# Mutating an antibody Fv against a 2Fe-2S ferredoxin-type domain

The target was a 2Fe-2S ferredoxin-type domain-containing protein from unclassified Gammaproteobacteria, possibly a single domain of it.

Target sequence: MFGLFKKNKSFTAKLVDHDQEFVVEPGDSLLTGALKAGLPWPKKCQVGSCGTCKCKIIDGKTRAEIDFSYVLSPDELSDGYALACQTSLRSDISVAVNLID

Starting design: VH: EVQLLESGGGLVQPGGSLRLSCAASGFTYYVQYDTWVRQAPGKGLEWVSSISRRSGKTYYADSVKGRFTISRDNSKNTLYLQMNSLRAEDTAVYYCAKELIIYPGLQDPDLWGRGTLVTVSS VL: DIQMTQSPSSLSASVGDRVTITCRASQSVNEELNWYQQKPGKAPKLLIYAADNLGSGVPSRFSGSGSGTDFTLTISSLQPEDFATYYCQQDDSHPWTFGQGTKLEIK

Modelled complex:
Amino acid sequence: MFGLFKKNKSFTAKLVDHDQEFVVEPGDSLLTGALKAGLPWPKKCQVGSCGTCKCKIIDGKTRAEIDFSYVLSPDELSDGYALACQTSLRSDISVAVNLID
Amino acid sequence: EVQLLESGGGLVQPGGSLRLSCAASGFTYYVQYDTWVRQAPGKGLEWVSSISRRSGKTYYADSVKGRFTISRDNSKNTLYLQMNSLRAEDTAVYYCAKELIIYPGLQDPDLWGRGTLVTVSS
Amino acid sequence: DIQMTQSPSSLSASVGDRVTITCRASQSVNEELNWYQQKPGKAPKLLIYAADNLGSGVPSRFSGSGSGTDFTLTISSLQPEDFATYYCQQDDSHPWTFGQGTKLEIK
Repeated sequence: MFGLFKKNKSFTAKLVDHDQEFVVEPGDSLLTGALKAGLPWPKKCQVGSCGTCKCKIIDGKTRAEIDFSYVLSPDELSDGYALACQTSLRSDISVAVNLID
Repeated sequence: EVQLLESGGGLVQPGGSLRLSCAASGFTYYVQYDTWVRQAPGKGLEWVSSISRRSGKTYYADSVKGRFTISRDNSKNTLYLQMNSLRAEDTAVYYCAKELIIYPGLQDPDLWGRGTLVTVSS
Repeated sequence: DIQMTQSPSSLSASVGDRVTITCRASQSVNEELNWYQQKPGKAPKLLIYAADNLGSGVPSRFSGSGSGTDFTLTISSLQPEDFATYYCQQDDSHPWTFGQGTKLEIK
């Protein structure tokens, strides 16, 4: 029991196209971290059903919390696309996304 | 089912060159890093080089820096290792491996080939 | 570079025994620690990833534990096919690094 709670670590996500970074706190999805940092990340359903939060993981380690294949094509999955609302970080990462203006 | 197949190994004299290839077949979710790992006869596993799938950033073990070059042809889904200025201590079985995202129930976080033998001897 | 030190370097055990192998990292690797089994002439096979997750098709007698710098692989009831060399490997940061290996011999 107690050893499992030691996974509470923050990670940094770097936006490769925007010269910005933000912290993703323990237990937060990538999307939640971005929204807490005030970033205009595309979102709609926030449960992984619509694909609006789609981003491309460039470097670093992640965990998919659901099966993205219901929303993302095989080519997108192979190219490193992920749904930010259902992605947990396992290291510092770099990511590409088209932020809303 | 994804399979990795290494090729290009063989016997070469010290100072020579070889190019290893690793062809991948089948579907995987995102590959984070493509990697070469080697194992000298009777010895443990030694990481050699990695390349980030998307950014193309490369990493090398100190023992091979300046002599080996990792690269990838995404259109052919093939990983390469160009080995120059080979030395006797480079004699090993060379494995390609891929570091994948963790996706419970759908794929393991890594995938390994069968290896190809490189022998550097006079 | 993160150095990985395994203990013991070799051991002998009987079928049915409980076997424990440890791995220590020179700095924290969080939970990013894998265990591999390698039999002579074969490629390494993933047993455990992210410290405590079983790889596909791995028998439940294998288990992993630990985080940070100290990790353990346990085989709860040793079988004849478990004769192999076992490696820990961190993938928290590049370069990846492997432990020196633990050779398990069956008495």

Residues are numbered sequentially along each chain, not by an antibody scheme. The site centred on the target's Lys56 to Phe68 stretch, together with Pro74 to Gly80 and Arg90, and the heavy-chain loops made most of the starting contacts. All structures, and all verdicts on whether binding rose, fell or held, came from computation rather than measurement.

## Round 1: heavy-chain Y30W + V31L

Heavy-chain Tyr30 hydrogen-bonded to the target's backbone at Ile58 and Leu77 and lay against Asp79 and Gly80; Val31 had no stable contact. The mutant was predicted to bind worse than the starting design. It could not be placed reliably, leaving the cause unclear, although tryptophan does lack tyrosine's hydroxyl.

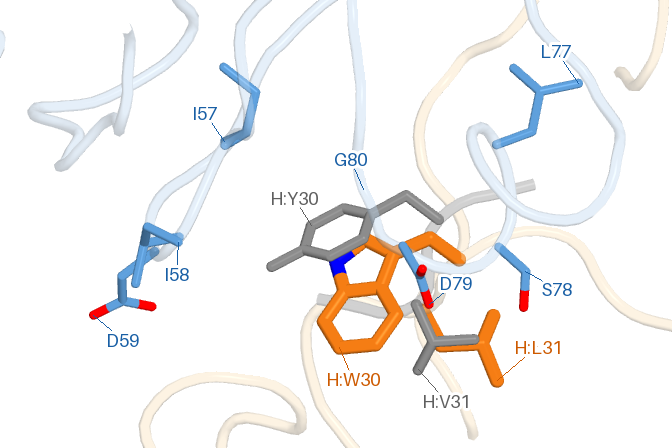
Heavy-chain Y30W + V31L near target Ile58, Leu77 and Asp79, with old side chains gray, new ones orange and target residues blue. Here and below, any dashes link polar atoms that lie close in one sampled model; the text counts only contacts that most of the models share.

## Round 2: heavy-chain S55L + I101L

Heavy-chain Ser55 hydrogen-bonded to target Asp59, while Ile101 grazed target Thr62 and Ala64. Predicted binding worsened. No dependable complex emerged, but leucine cannot replace serine's bond to a carboxylate, which may have mattered.

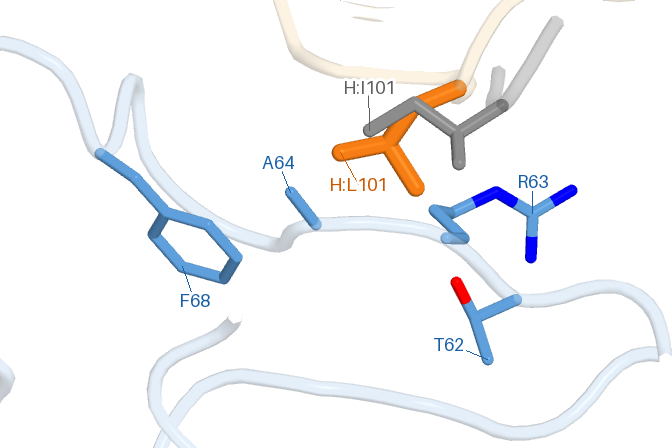
Heavy-chain I101L beside target Thr62, Arg63 and Ala64.

## Round 3: heavy-chain E99Q + I102P

Heavy-chain Glu99 only brushed target Lys61. Ile102 rested on target Arg63 and Arg90 and shared a backbone hydrogen bond with Ala64. The pair was predicted to bind about equally well and was not kept. Gln99 made no lasting contact, and Pro102 preserved those of isoleucine despite a shifted pose, suggesting that another nonpolar side chain could serve.

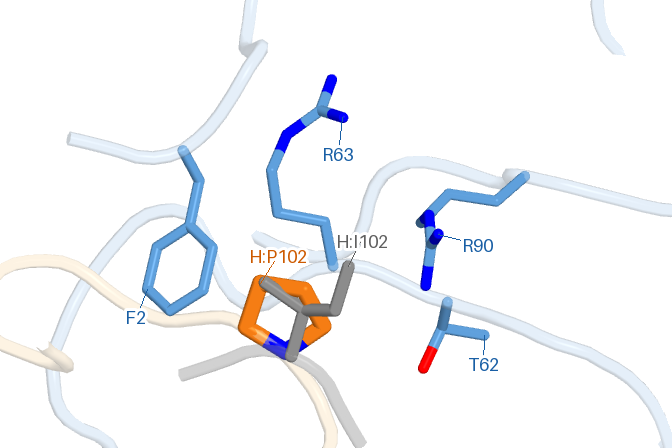
Heavy-chain I102P with target Thr62, Arg63 and Arg90.

## Round 4: heavy-chain S52L + L106H

Heavy-chain Ser52 hydrogen-bonded to target Asp59, and Leu106 leaned on target Asp67. Worse binding was predicted, so the starting design stayed. The pose was too uncertain to interpret, though placing a greasy side chain by Asp59 was a plausible cost.

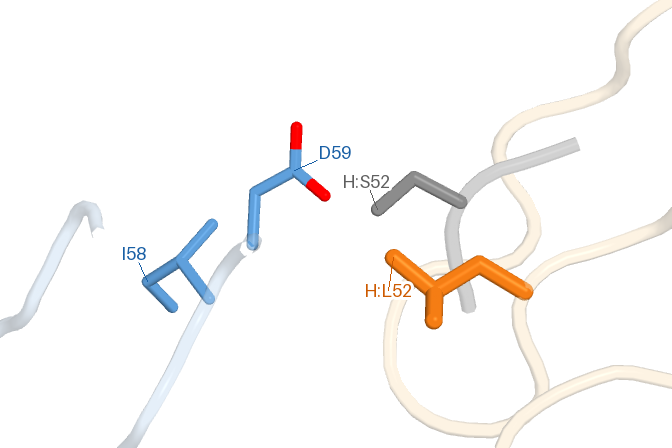
Heavy-chain S52L next to target Ile58 and Asp59.

## Round 5: heavy-chain R54N + I102E

Heavy-chain Arg54 formed a salt bridge with target Asp79 but also sat close to the positive Lys56. Ile102 lay against target Arg63 and Arg90. This mutant was predicted to bind far better and became the working design.

Asn54 hydrogen-bonded to the target's backbone at Ile57 and Asp79, and Glu102 paired with target Arg90. The pose shifted, taking heavy-chain Tyr30 toward target Asp67. Relief of charge repulsion may have helped, but this round could not separate the mutations.

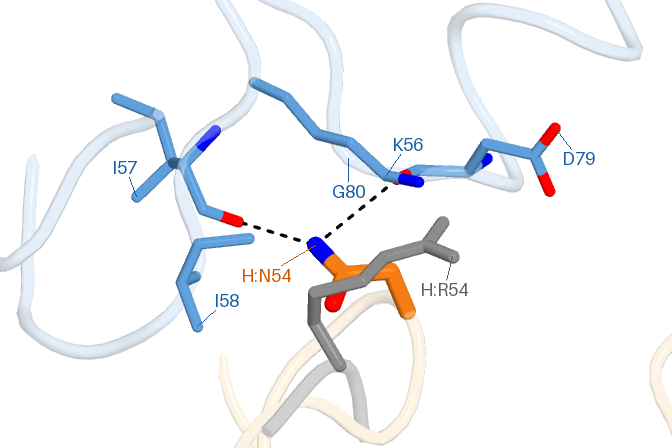
Heavy-chain R54N among target Lys56, Ile57 and Asp79.

## Round 6: heavy-chain S52N

In the working design, heavy-chain Ser52 hydrogen-bonded to the backbone of target Ile58. Asparagine was predicted to bind worse. It kept that bond and added one to target Asp59, yet heavy-chain Gln32 lost target Lys61 and Thr62, and Tyr30 lost target Ser69. The larger side chain probably unsettled the neighbouring loop.

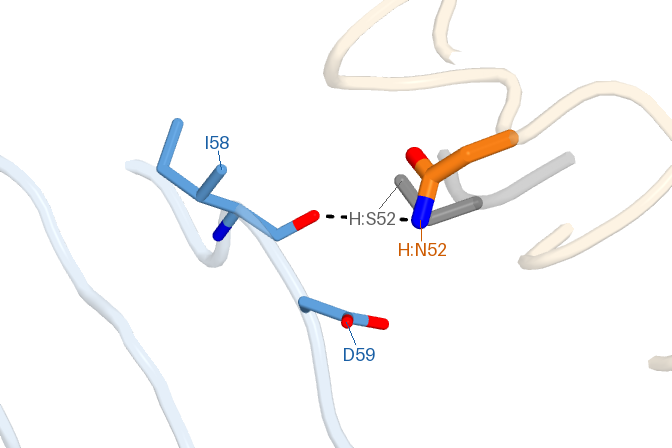
Heavy-chain S52N facing target Ile58 and Asp59.

## Round 7: heavy-chain Y30R + light-chain D52E

Heavy-chain Tyr30 now hydrogen-bonded to target Asp67 and the Phe68 and Ser69 backbone, and touched Leu77. Light-chain Asp52 had a salt bridge with target Lys6. Predicted binding was far worse, with no trustworthy pose. Alongside round 1, this hinted that tyrosine's ring and hydroxyl were hard to replace.

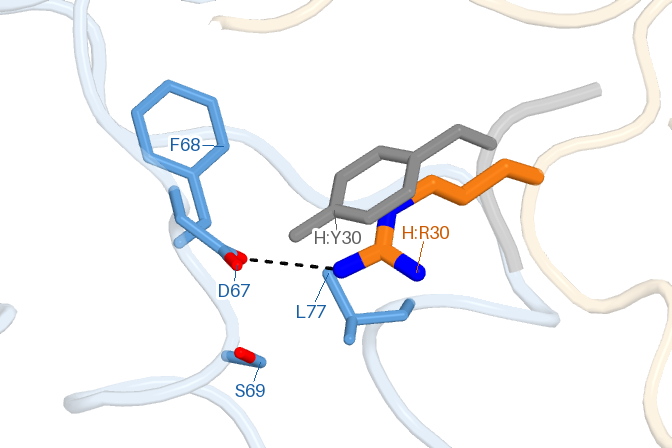
Heavy-chain Y30R near target Asp67, Phe68, Ser69 and Leu77.

## Round 8: heavy-chain I101Q + light-chain D91F

Heavy-chain Ile101 rested against target Arg63, and light-chain Asp91 held target Lys61 through a salt bridge and a backbone hydrogen bond. The combination was predicted to bind better, and both mutations entered the working design.

Gln101 hydrogen-bonded to target Thr62, whereas Phe91 had no consistent partner. The pose moved again, bringing heavy-chain Tyr29 to target Asp67 and Tyr30 to the target's Ile57 backbone. The new bonds may have outweighed the lost salt bridge, but neither mutation was tested alone.

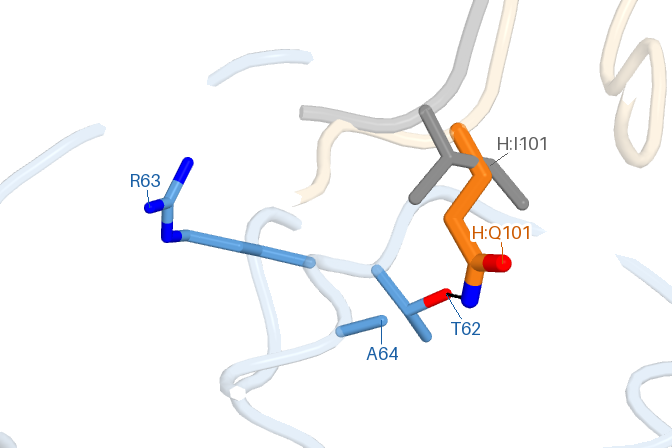
Heavy-chain I101Q beside target Thr62, Arg63 and Ala64.

## Round 9: heavy-chain N54T + light-chain Q89Y

Heavy-chain Asn54 bridged the target's backbone at Ile57 and Asp79; light-chain Gln89 had no regular target contact. The mutant was expected to bind far worse. Tyr89 found no partner either, and Thr54 bonded to target Ile57 and Ile58 but not Asp79. The pose shifted, undoing contacts gained in round 8. Threonine may have been too short to span the gap.

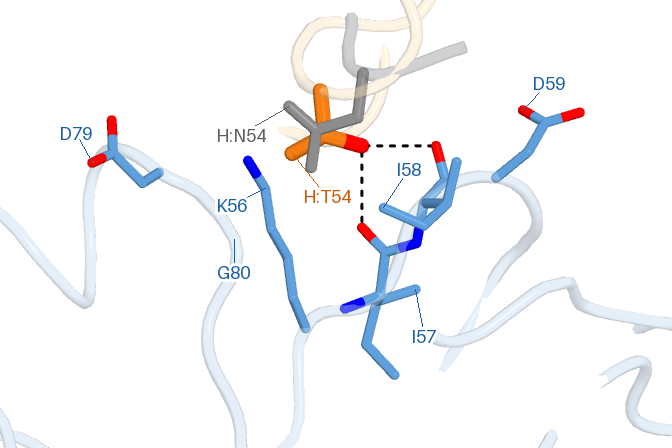
Heavy-chain N54T with target Lys56, Ile57, Ile58 and Asp79.

## Round 10: light-chain E32Q + Y49D

Neither light-chain Glu32 nor the framework residue Tyr49 touched the target consistently at this stage. Replacing them gave far worse predicted binding. Gln32 hydrogen-bonded to the backbone of target Arg90, and Asp49 formed a salt bridge with it. However, the pose changed and heavy-chain Phe27 left target Pro74 and Leu77, so the new contacts apparently came at the expense of better ones.

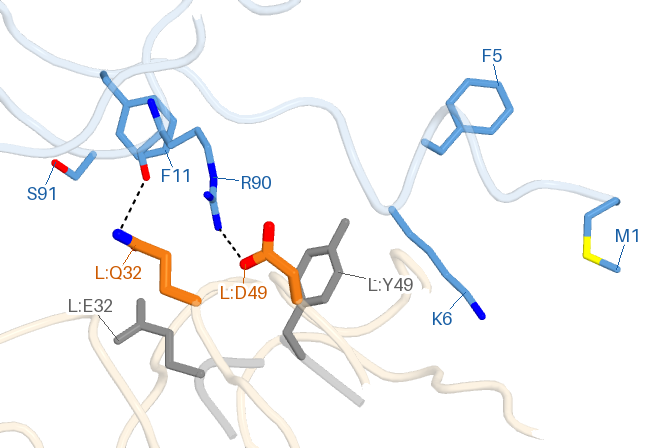
Light-chain E32Q + Y49D near target Phe5, Lys6 and Arg90.

## Round 11: heavy-chain E102I

Heavy-chain Glu102 formed salt bridges with target Arg63 and Arg90 and a backbone bond with Ala64. Restoring isoleucine was predicted to bind better, and this became the working design.

Ile102 lay against both arginines and made backbone bonds with target Thr62 and Ala64, while heavy-chain Tyr103 settled onto target Ala64 and Asp67. Packing against the arginines' aliphatic stems seemingly beat pairing with their charges. This also pointed to R54N as the source of the gain in round 5.

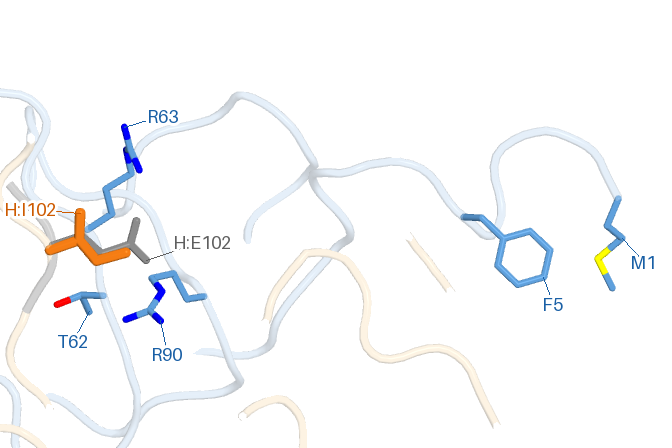
Heavy-chain E102I with target Thr62, Arg63 and Arg90.

## Round 12: heavy-chain Y33T

Heavy-chain Tyr33 hydrogen-bonded to target Asp59 and pressed against Lys61. With threonine, predicted binding became far worse. Thr33 reached neither residue, and heavy-chain Gln32 lost target Lys61 and Thr62. A new salt bridge from heavy-chain Glu99 to target Lys61 did not compensate, suggesting that tyrosine's reach and ring were needed.

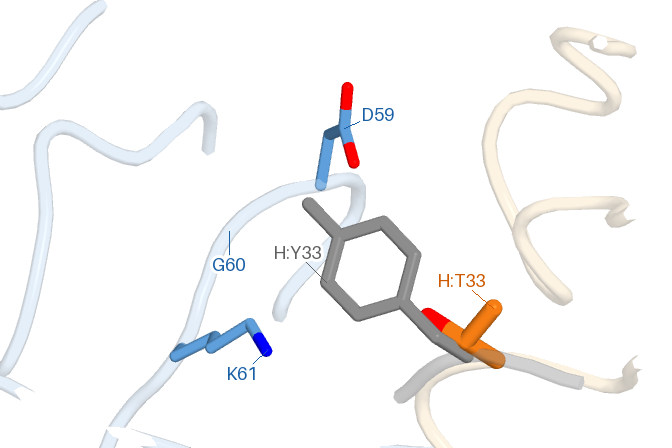
Heavy-chain Y33T opposite target Asp59, Gly60 and Lys61.

## Round 13: heavy-chain S52Y + light-chain D92E

Heavy-chain Ser52 was again bonded to target Asp59, and light-chain Asp92 skimmed target Lys61. The pair was predicted to bind far worse. Glu92 had no stable partner. Tyr52 spread across target Ile58 to Gly60, but heavy-chain Tyr33 lost its bond to target Asp59. As with leucine and asparagine, extra bulk probably crowded this position.

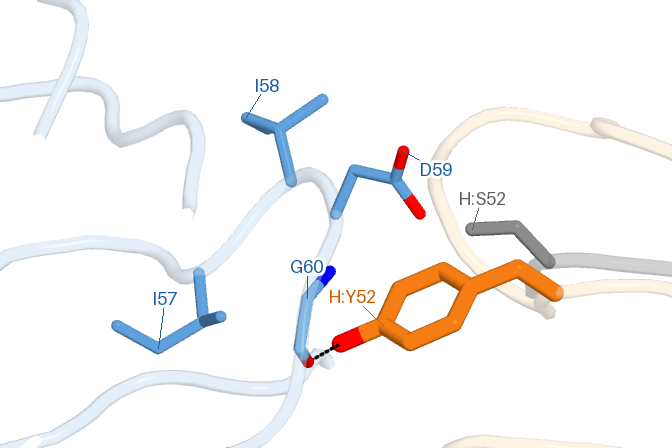
Heavy-chain S52Y against target Ile58, Asp59 and Gly60.

## Round 14: heavy-chain I102S + light-chain E31G

Heavy-chain Ile102 lay against target Arg63 and Arg90, and light-chain Glu31 against target Lys7. The prediction was for worse binding. Ser102 retained only the backbone bond to target Ala64, and Gly31 merely grazed target Lys6. Lost packing at either position could explain the decline.

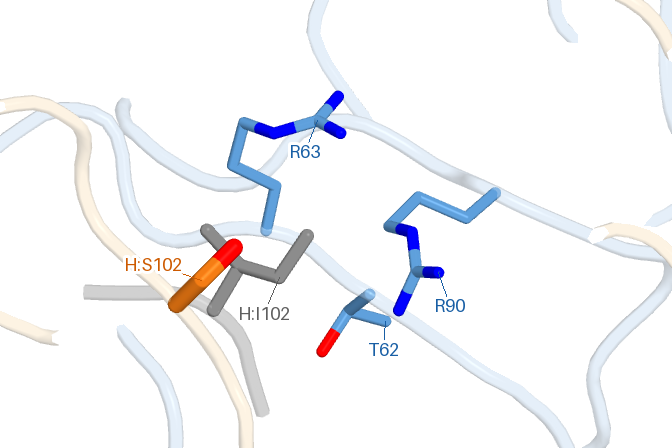
Heavy-chain I102S near target Thr62, Arg63 and Arg90.

## Round 15: heavy-chain S55Y + L106F

Heavy-chain Ser55 nestled against target Ile58 and Asp59, with a backbone bond to Ile58; Leu106 touched target Asp67. The mutant was modelled as binding far worse. Neither aromatic residue held the target, and heavy-chain Ser52 lost target Asp59. The rings may have been too large for these close contacts.

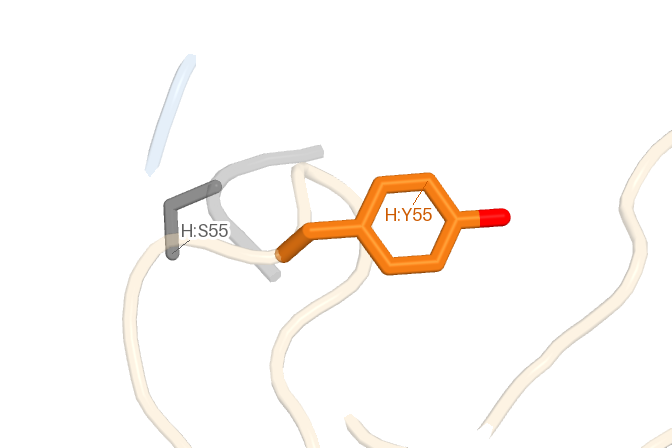
Heavy-chain S55Y, with the old binder overlaid on the new pose and no target residue near enough to draw.

## Round 16: heavy-chain N54I + Q101T

Heavy-chain Asn54 bonded to the target's Ile57 and Asp79 backbone, and Gln101 to target Thr62. Far worse binding was predicted. No reliable pose showed why, but isoleucine's side chain cannot hydrogen-bond and threonine has less reach than glutamine.

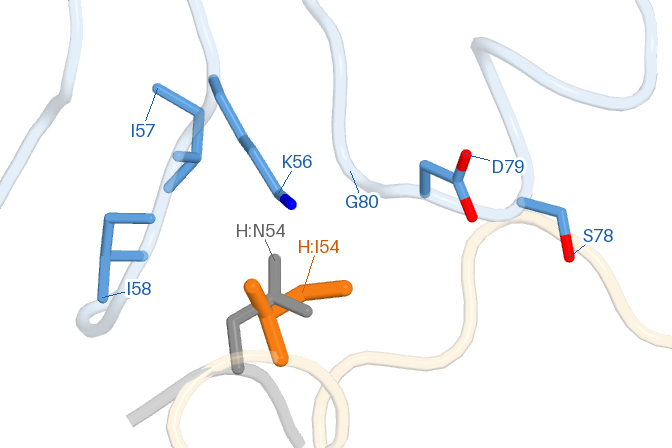
Heavy-chain N54I among target Lys56, Ile57, Ile58 and Asp79.

## The final design

The best design came from round 11 and carried heavy-chain R54N + I101Q + light-chain D91F. It was predicted to bind far better than the start, with a confidently modelled interface.

Final design: VH: EVQLLESGGGLVQPGGSLRLSCAASGFTYYVQYDTWVRQAPGKGLEWVSSISRNSGKTYYADSVKGRFTISRDNSKNTLYLQMNSLRAEDTAVYYCAKELQIYPGLQDPDLWGRGTLVTVSS VL: DIQMTQSPSSLSASVGDRVTITCRASQSVNEELNWYQQKPGKAPKLLIYAADNLGSGVPSRFSGSGSGTDFTLTISSLQPEDFATYYCQQFDSHPWTFGQGTKLEIK

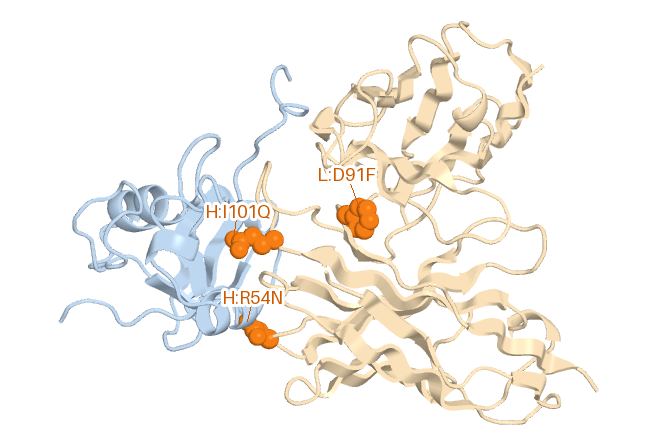
The whole final complex, with the target pale blue, the binder pale orange and side chains differing from the start as orange spheres.

## What this target wants

The predictions favored hydrogen bonds to the target's exposed backbone and to Asp59. On the heavy chain, that meant a neutral amide at 54 to bridge target Ile57 and Asp79, small serines at 52 and 55, and tyrosines at 30 and 33. They also favored nonpolar Ile102 against target Arg63 and Arg90. Gln101, bonded to target Thr62, was favored only in company with light-chain Phe91. Heavy-chain Phe27, Tyr29 and Tyr103, never mutated, covered target Pro74, Leu77, Asp67 and Phe68, while light-chain Glu32 and Asp52 met the target's basic residues.

The predictions argued against bulk at heavy-chain 52 and 55, shortening Tyr33, and arginine or branched residues at 54, although much of this evidence came from paired mutations. They also gave little reason to chase salt bridges, which repeatedly failed to make up for lost packing and hydrogen bonds.